The target is a bacterial cupin domain-containing protein.

Target sequence: MQTASKHLDELEWDRWPLDQVALRGKAEWKELLGSGSGCQNDMTMGVVRIRQGESLEPHYHAQPETYFTLSGRGTVTIEDVVHEVEPGRMLFIPGNARHQINNVDEADLMILYVFAISDFGKVKYHF

Starting nanobody, numbered sequentially along the chain: QVQLQESGGGLVQPGGSLRLSCAASGFTFSKYEMYWVRQAPEKGLEWVSTIKPKSGNTFYKDSVKGRFTVSRDNAKNTLYLQMNSLKPEDAAQYYCAKAQKVGSSSVITTDSRGQGTQVTVSS

Computed backbone of the complex, before any changes:
Amino acid sequence: MQTASKHLDELEWDRWPLDQVALRGKAEWKELLGSGSGCQNDMTMGVVRIRQGESLEPHYHAQPETYFTLSGRGTVTIEDVVHEVEPGRMLFIPGNARHQINNVDEADLMILYVFAISDFGKVKYHF
Amino acid sequence: QVQLQESGGGLVQPGGSLRLSCAASGFTFSKYEMYWVRQAPEKGLEWVSTIKPKSGNTFYKDSVKGRFTVSRDNAKNTLYLQMNSLKPEDAAQYYCAKAQKVGSSSVITTDSRGQGTQVTVSS
């Protein structure tokens, strides 16, 4: 296993395919740590960006996930509970818990996400 | 004890309008950011709109922006949602809510929202 280092500005924003945006929302993300040559990780990490009024629509996946809010304000709904989030707020999302992100404020909502799985491609999203 | 009671739901044709009301009591209404959230069958709870207490600034989920207007009357302890150009995808149970603190967290739970009012859009 080799060390890894990435800066967000070195990456391009990923998006859902246009034909899936109505179902999945307009969330964008940058993968910082995941499957890669020379990286033997037990986790996936990246940053999701949600612009004003946009969302990552309700979904679940088998893997537990942690969110840490980097900037902006919004809500993360986990099952039937809406959590307000602000910079510095950590949320742990149990595996298979339905959750969604909404930006309810003016500035972009930026959240660091972490999955306990080495390959993001293996996370199956259920919308 | 926080009490929120939604009203004004009903059956409407696509393109129609409804105005929802939420009567609030048991807290100082004018101090709190208020939310409209909704839930359709087999879907999770969905944020719709937010109105700030001091600035009065309003925010909307993109899919309702330009069609829905949230407002408040602090003298009457009432929150409103004007819904215009209604679409079938807007059909849901609508709740007004305020966040409450549980420890250091700010959350909306079933204890911090009303019983809801049903909006049905028939084609």

All structures here are predicted, and every change in binding is computed from them rather than measured.

The first candidate puts tyrosine in place of the nanobody's Phe59, glycine in place of Val107 and asparagine in place of Ile108. Phe59, in CDR2, rests against the target loop of Val104, Asp105 and Glu106. In CDR3, Val107 touches target Val81 and His83, while Ile108 lies against target Val82 and shares a backbone hydrogen bond with it. The candidate greatly underperforms the starting design in silico, with no reliable binding pose. Losing two hydrophobic side chains along a target strand is a plausible cause, but the three effects cannot be separated.

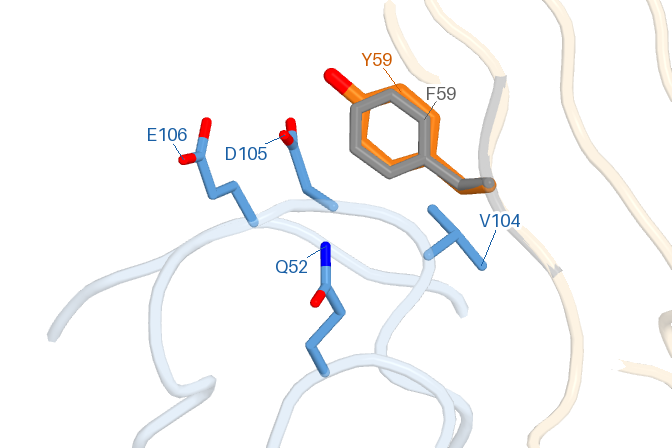
Tyrosine in place of Phe59, overlaid on the earlier pose, with the old side chain gray, the new one orange and target Gln52, Val104, Asp105 and Glu106 blue. Here and below, any dashes link polar atoms that lie close in one sampled model; the discussion ignores those that don't recur across predictions.

The starting design remains the incumbent and receives histidine in place of Thr109, a CDR3 residue that touches target Val81. The modelled interface deteriorates sharply. No dependable complex emerges, perhaps because the ring fits poorly where a compact side chain sat.

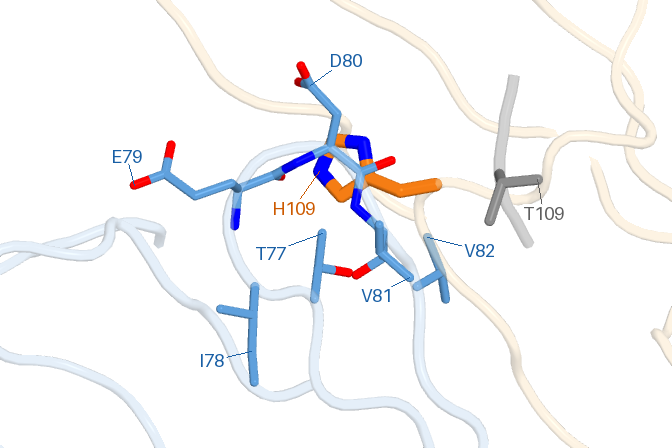
Histidine in place of Thr109, overlaid on the earlier pose near target Thr77 through Val82.

Next come arginine in place of Lys52, tyrosine in place of Phe59 and proline in place of Ser106. Lys52, in CDR2, lies near target Arg73 and forms a salt bridge with Asp105, in the target loop that Phe59 covers. Ser106, in CDR3, hydrogen-bonds to target Glu84 through both backbone and side chain. This combination underperforms badly in silico, leaving its placement uncertain. Proline has no amide hydrogen and could disrupt the backbone pairing, although either accompanying mutation may contribute.

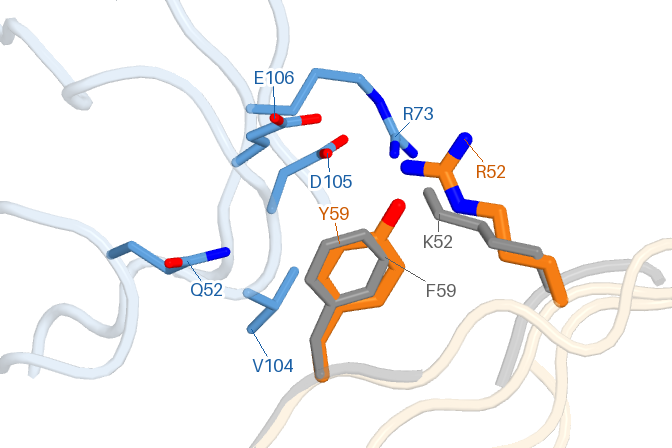
Arginine in place of Lys52 and tyrosine in place of Phe59, overlaid on the earlier pose near target Gln52, Arg73 and Val104 through Glu106.

Valine in place of Thr109 keeps the branched shape that meets target Val81 but exchanges a hydroxyl for a methyl group. The result is a large deterioration of the modelled interface, with no convincing pose. The hydroxyl may support the conformation of CDR3, but the contact with Val81 does not explain the loss.

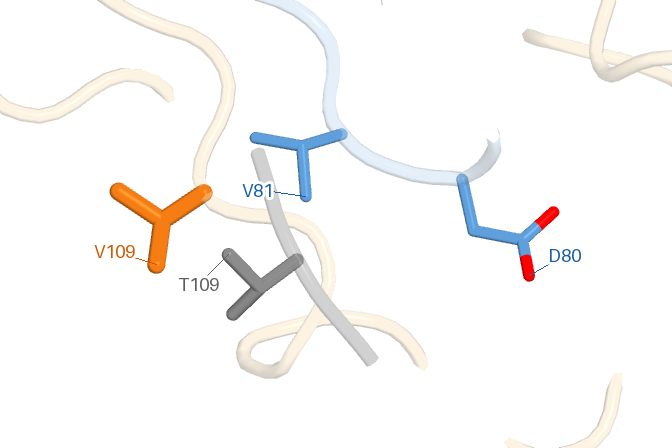
Valine in place of Thr109, overlaid on the earlier pose near target Asp80 and Val81.

Leucine in place of Ile108 shifts the branch point of the side chain lying against target Val82. In silico, the candidate falls far short of the incumbent and cannot be placed reliably. Isoleucine branches next to the backbone and favors extended conformations, so it may be better suited to pairing with the target strand.

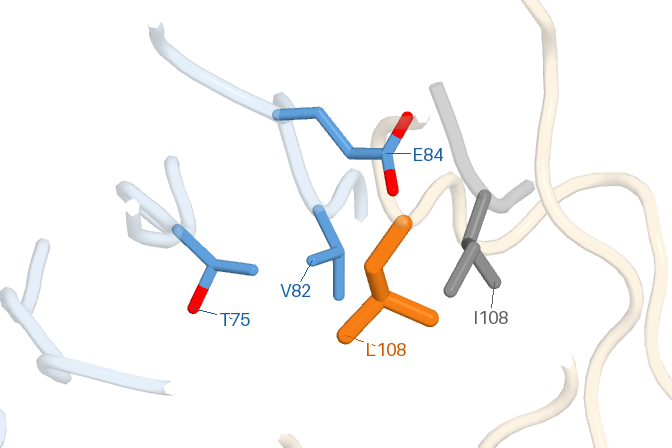
Leucine in place of Ile108, overlaid on the earlier pose near target Thr75, Val82 and Glu84.

Another candidate has arginine in place of Ser105, a CDR3 residue that only grazes target Arg89. The modelled interface deteriorates severely, and the bound orientation becomes uncertain. A long, positive side chain beside the target's own arginine could bring both crowding and repulsion.

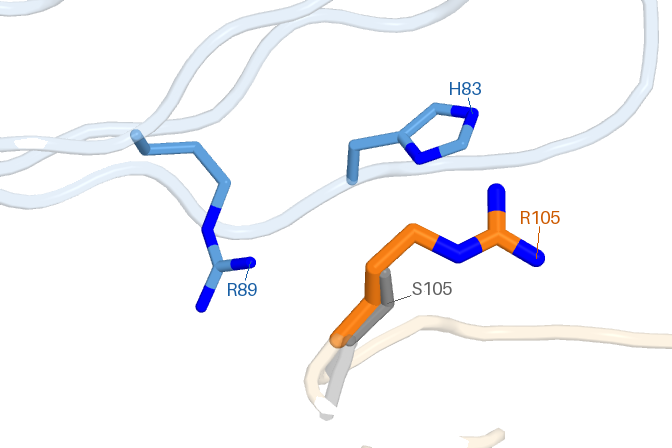
Arginine in place of Ser105, with target His83 and Arg89.

One position along, arginine in place of Ser106 alters the residue that touches and hydrogen-bonds to target Glu84. This candidate outperforms the incumbent in silico and replaces it. Arg106 preserves the backbone bond and packing, while a salt bridge to Glu84 replaces the serine's side-chain hydrogen bond. Elsewhere, the nanobody's Phe59 gains contact with target Gln52. Complementary charge on an intact backbone pairing is the likely benefit.

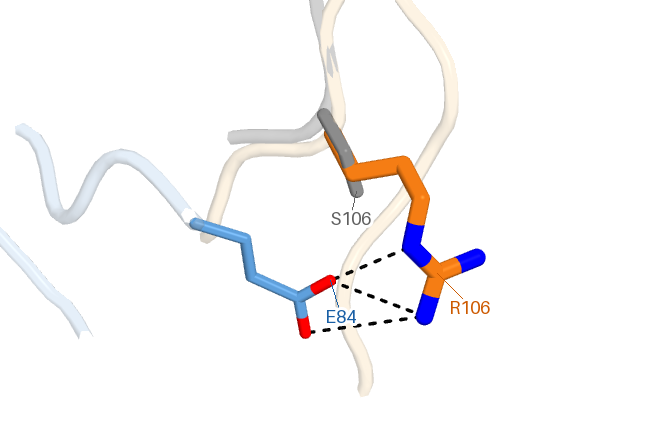
Arginine in place of Ser106, with target Glu84.

With Arg106 carried forward, the next candidate adds lysine in place of Asn57, tyrosine in place of Phe59 and isoleucine in place of Val107. Asn57, in CDR2, has no consistent partner. Phe59 covers target Gln52 and Val104 through Glu106, and Val107 meets target Val81 and His83. The trio underperforms by a wide margin in silico and yields no trustworthy pose. Extra bulk at position 107 might disturb the fit along the strand, though that mutation is not tested alone.

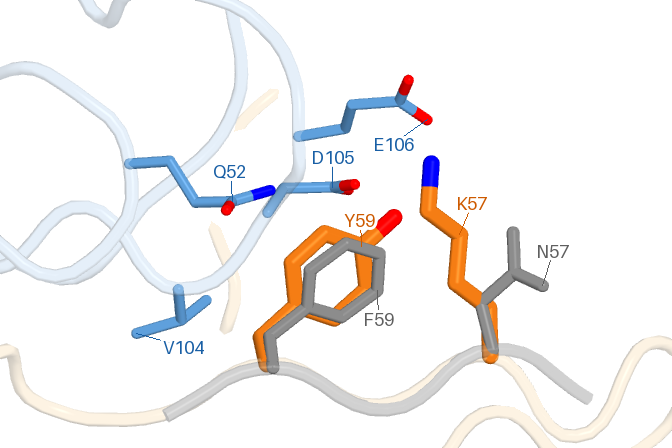
Tyrosine in place of Phe59 and lysine in place of Asn57, overlaid on the earlier pose near target Gln52 and Val104 through Glu106.

Glutamine in place of Tyr35 changes a CDR1 residue that hydrogen-bonds to target Glu84. Here the modelled interface deteriorates greatly, leaving no well-defined complex. Glutamine can also donate hydrogen bonds, but it probably lacks the reach and rigidity that the tyrosine ring provides.

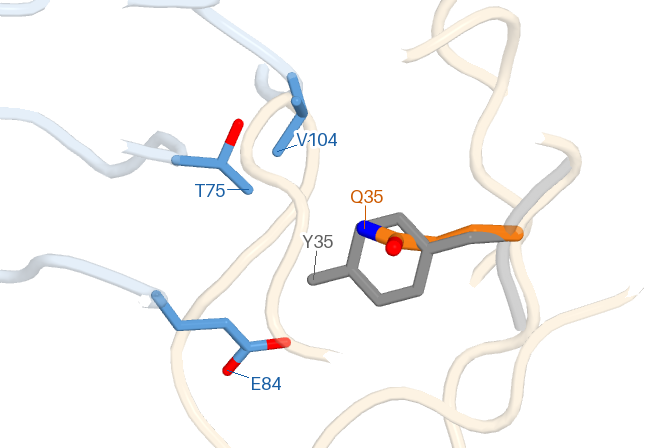
Glutamine in place of Tyr35, overlaid on the earlier pose near target Thr75, Glu84 and Val104.

Methionine in place of Ile108 offers an unbranched hydrophobic side chain where the nanobody pairs with target Val82. It underperforms heavily in silico, and its position on the target is unresolved. Together with the leucine result, this suggests that shape matters here as well as hydrophobicity.

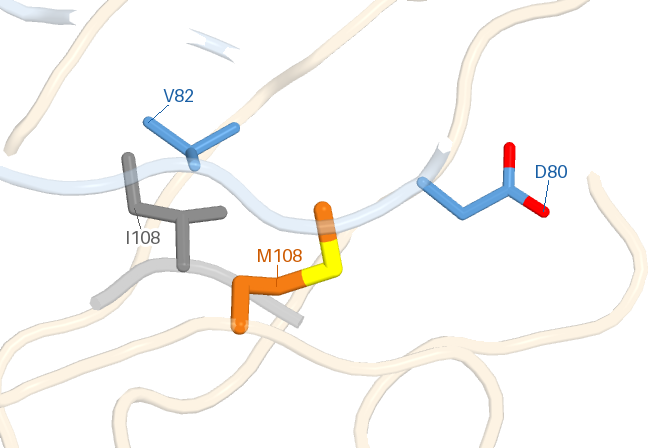
Methionine in place of Ile108, with target Asp80 and Val82.

The following candidate combines serine in place of Glu33, lysine in place of Asn57 and tyrosine in place of Phe59. Glu33, in CDR1, forms a salt bridge with target Arg73 but also sits near the like-charged target Glu84. Asn57 has no regular contact, and Phe59 touches target Gln52 and Val104 through Glu106. The modelled interface improves, and all three mutations enter the incumbent.

Lys57 now forms a salt bridge with target Glu106, Ser33 makes no lasting contact, and Tyr59 keeps the loop contacts except for Gln52. The nanobody's Ser104 gains a hydrogen bond to target Arg89, its Lys52 is no longer close to target Arg73, and its Lys61 loses a hydrogen bond to target Asn102. Better charge matching may explain the net gain, though no single mutation can be credited. The two CDR2 mutations also appeared with isoleucine at 107, so either that isoleucine was costly or they depend on Ser33.

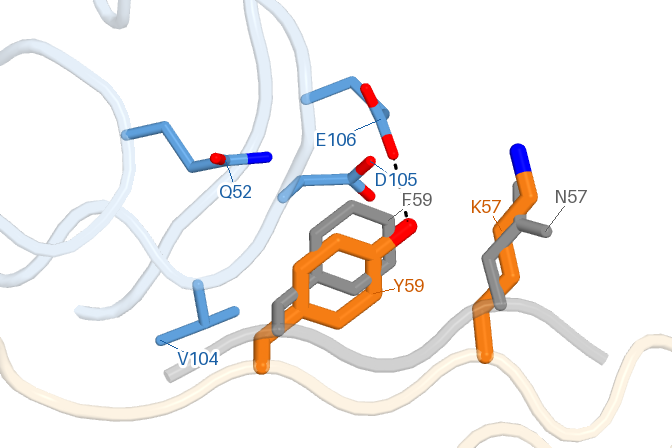
Tyrosine in place of Phe59 and lysine in place of Asn57, with target Gln52, Val104, Asp105 and Glu106.

Phenylalanine in place of Tyr59 then removes just the hydroxyl from the ring lying on target Val104, Asp105 and Glu106. This reversion outperforms the incumbent in silico and is kept. Contact with target Gln52 returns, and the nanobody's Tyr35 now touches target Thr75. The site seems to prefer the plain ring, implying that the preceding gain came from Ser33, Lys57 or both.

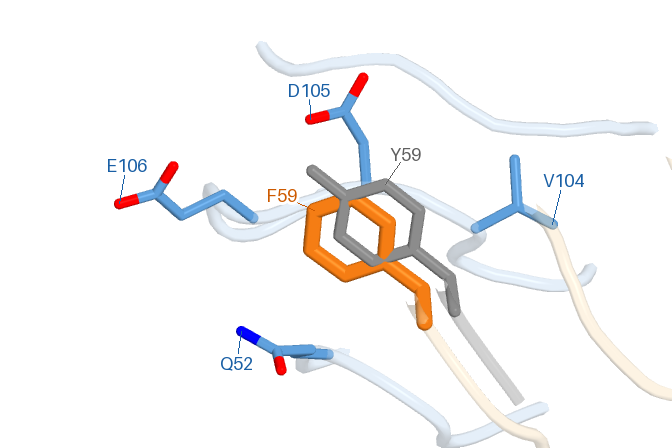
Phenylalanine in place of Tyr59, with target Gln52, Val104, Asp105 and Glu106.

Alanine in place of Phe59 takes away the ring that spans target Gln52 and Val104 through Glu106. The modelled interface deteriorates. Ala59 reaches only Val104, and although the nanobody's Lys57 now also rests against target Glu106, this apparently cannot make up for the lost aromatic surface.

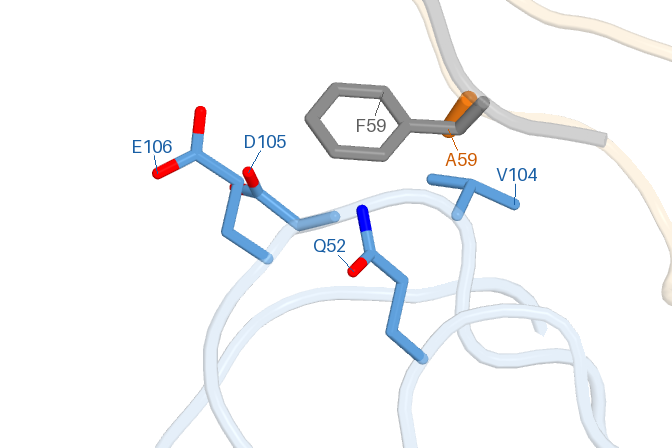
Alanine in place of Phe59, with target Gln52, Val104, Asp105 and Glu106.

Keeping Phe59, a further candidate has leucine in place of Thr50, phenylalanine in place of Lys52 and tyrosine in place of Arg106. Thr50, in CDR2, brushes target Val104, Lys52 forms its salt bridge with target Asp105, and Arg106 lies against target Glu84 with their backbones paired. In silico, this set underperforms drastically and gives no credible pose. Removing two positive charges near acidic residues is one possible cause, and added bulk is another.

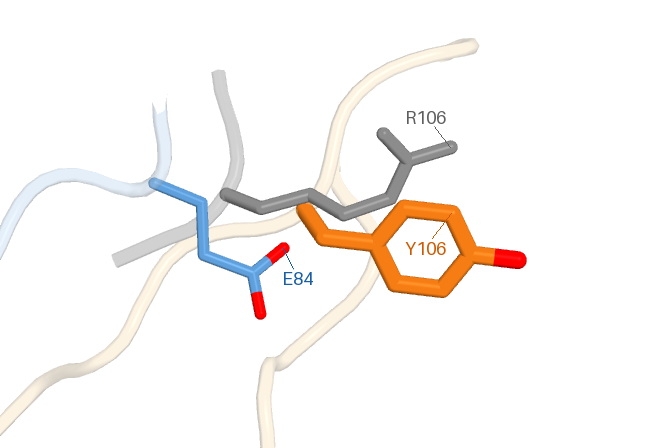
Tyrosine in place of Arg106, overlaid on the earlier pose near target Glu84.

Asparagine in place of Ile108, now on its own, makes the side chain that touches target Val82 polar. A steep deterioration of the modelled interface follows, with no reliable bound arrangement. Asparagine supplies neither the nonpolar surface nor the strand preference of isoleucine, and both probably matter.

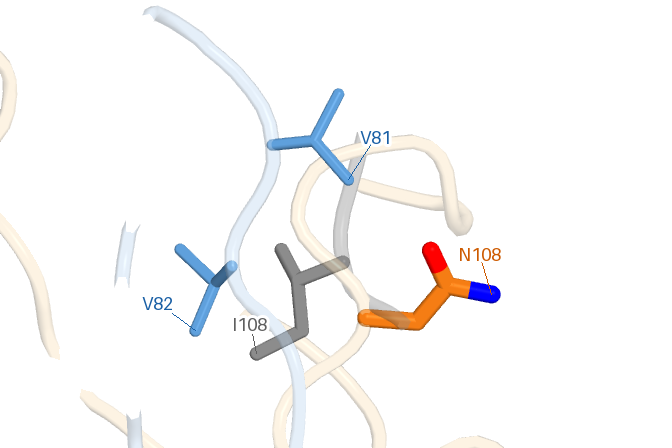
Asparagine in place of Ile108, overlaid on the earlier pose near target Val81 and Val82.

Tyrosine in place of Phe59 is next joined by two CDR3 mutations, arginine in place of Ala99 and glutamine in place of Ser104. Phe59 covers target Gln52 and Val104 through Glu106, Ala99 touches target Glu84, and Ser104 hydrogen-bonds to target Arg89. The candidate strongly underperforms the incumbent in silico, and its pose is uncertain. Tyrosine at 59 was compatible with a defined complex in this same background, so suspicion falls on crowding by one or both of the larger CDR3 side chains.

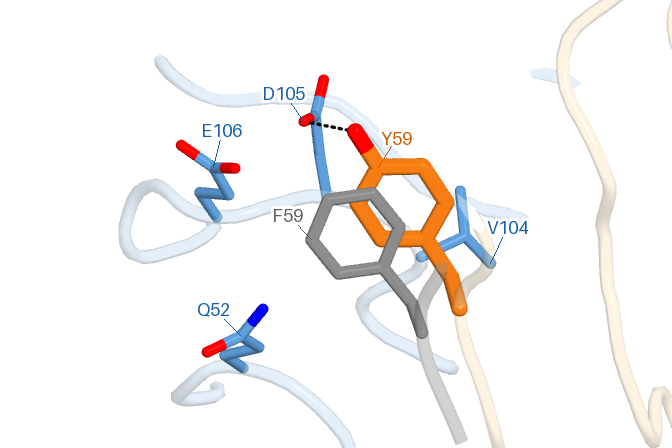
Tyrosine in place of Phe59, with target Gln52, Val104, Asp105 and Glu106.

The best design of the series carries serine in place of Glu33, lysine in place of Asn57 and arginine in place of Ser106. It far outperforms the starting nanobody in silico, and its interface is predicted with confidence.

Final nanobody: QVQLQESGGGLVQPGGSLRLSCAASGFTFSKYSMYWVRQAPEKGLEWVSTIKPKSGKTFYKDSVKGRFTVSRDNAKNTLYLQMNSLKPEDAAQYYCAKAQKVGSSRVITTDSRGQGTQVTVSS

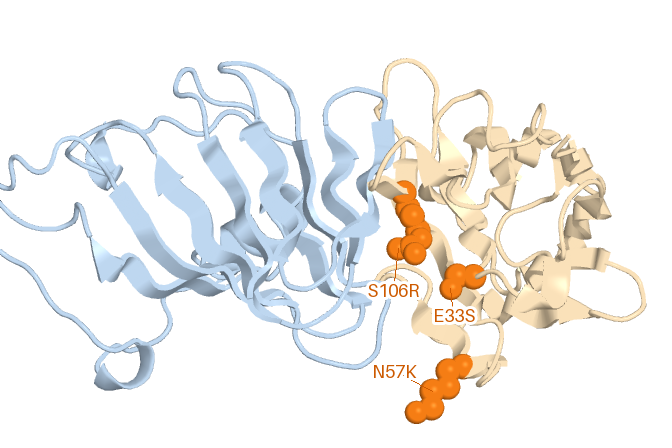
The whole final complex, with the target pale blue, the nanobody pale orange and its changed side chains, Ser33, Lys57 and Arg106, as orange spheres.

The predictions favor a binder whose CDR3 runs along the target strand from Val81 to Glu84, held by backbone hydrogen bonds at binder positions 106 and 108. Arginine suits 106, followed by the beta-branched Val107, Ile108 and Thr109. Even conservative replacements at 108 and 109 sharply reduce predicted binding, while the evidence for 107 comes only from combined mutations. Tyrosine is preferred to glutamine at 35, and arginine at 105, beside target Arg89, is best avoided. Small residues at 99 and 104 appear the safer choice.

At the target loop from Val104 to Glu106, the predictions favor phenylalanine at binder position 59 over tyrosine or alanine. Less directly, they support lysines at 52 and 57 facing the loop's acidic residues, together with a neutral residue at 33. The binder's framework completes the modelled interface through residues not varied here: Trp47 lies on target Gly53 and Asn102 through Val104, Leu45 makes a backbone hydrogen bond to target Gln100, and Lys61 and Asp62 form salt bridges with target Glu57 and Lys26, respectively.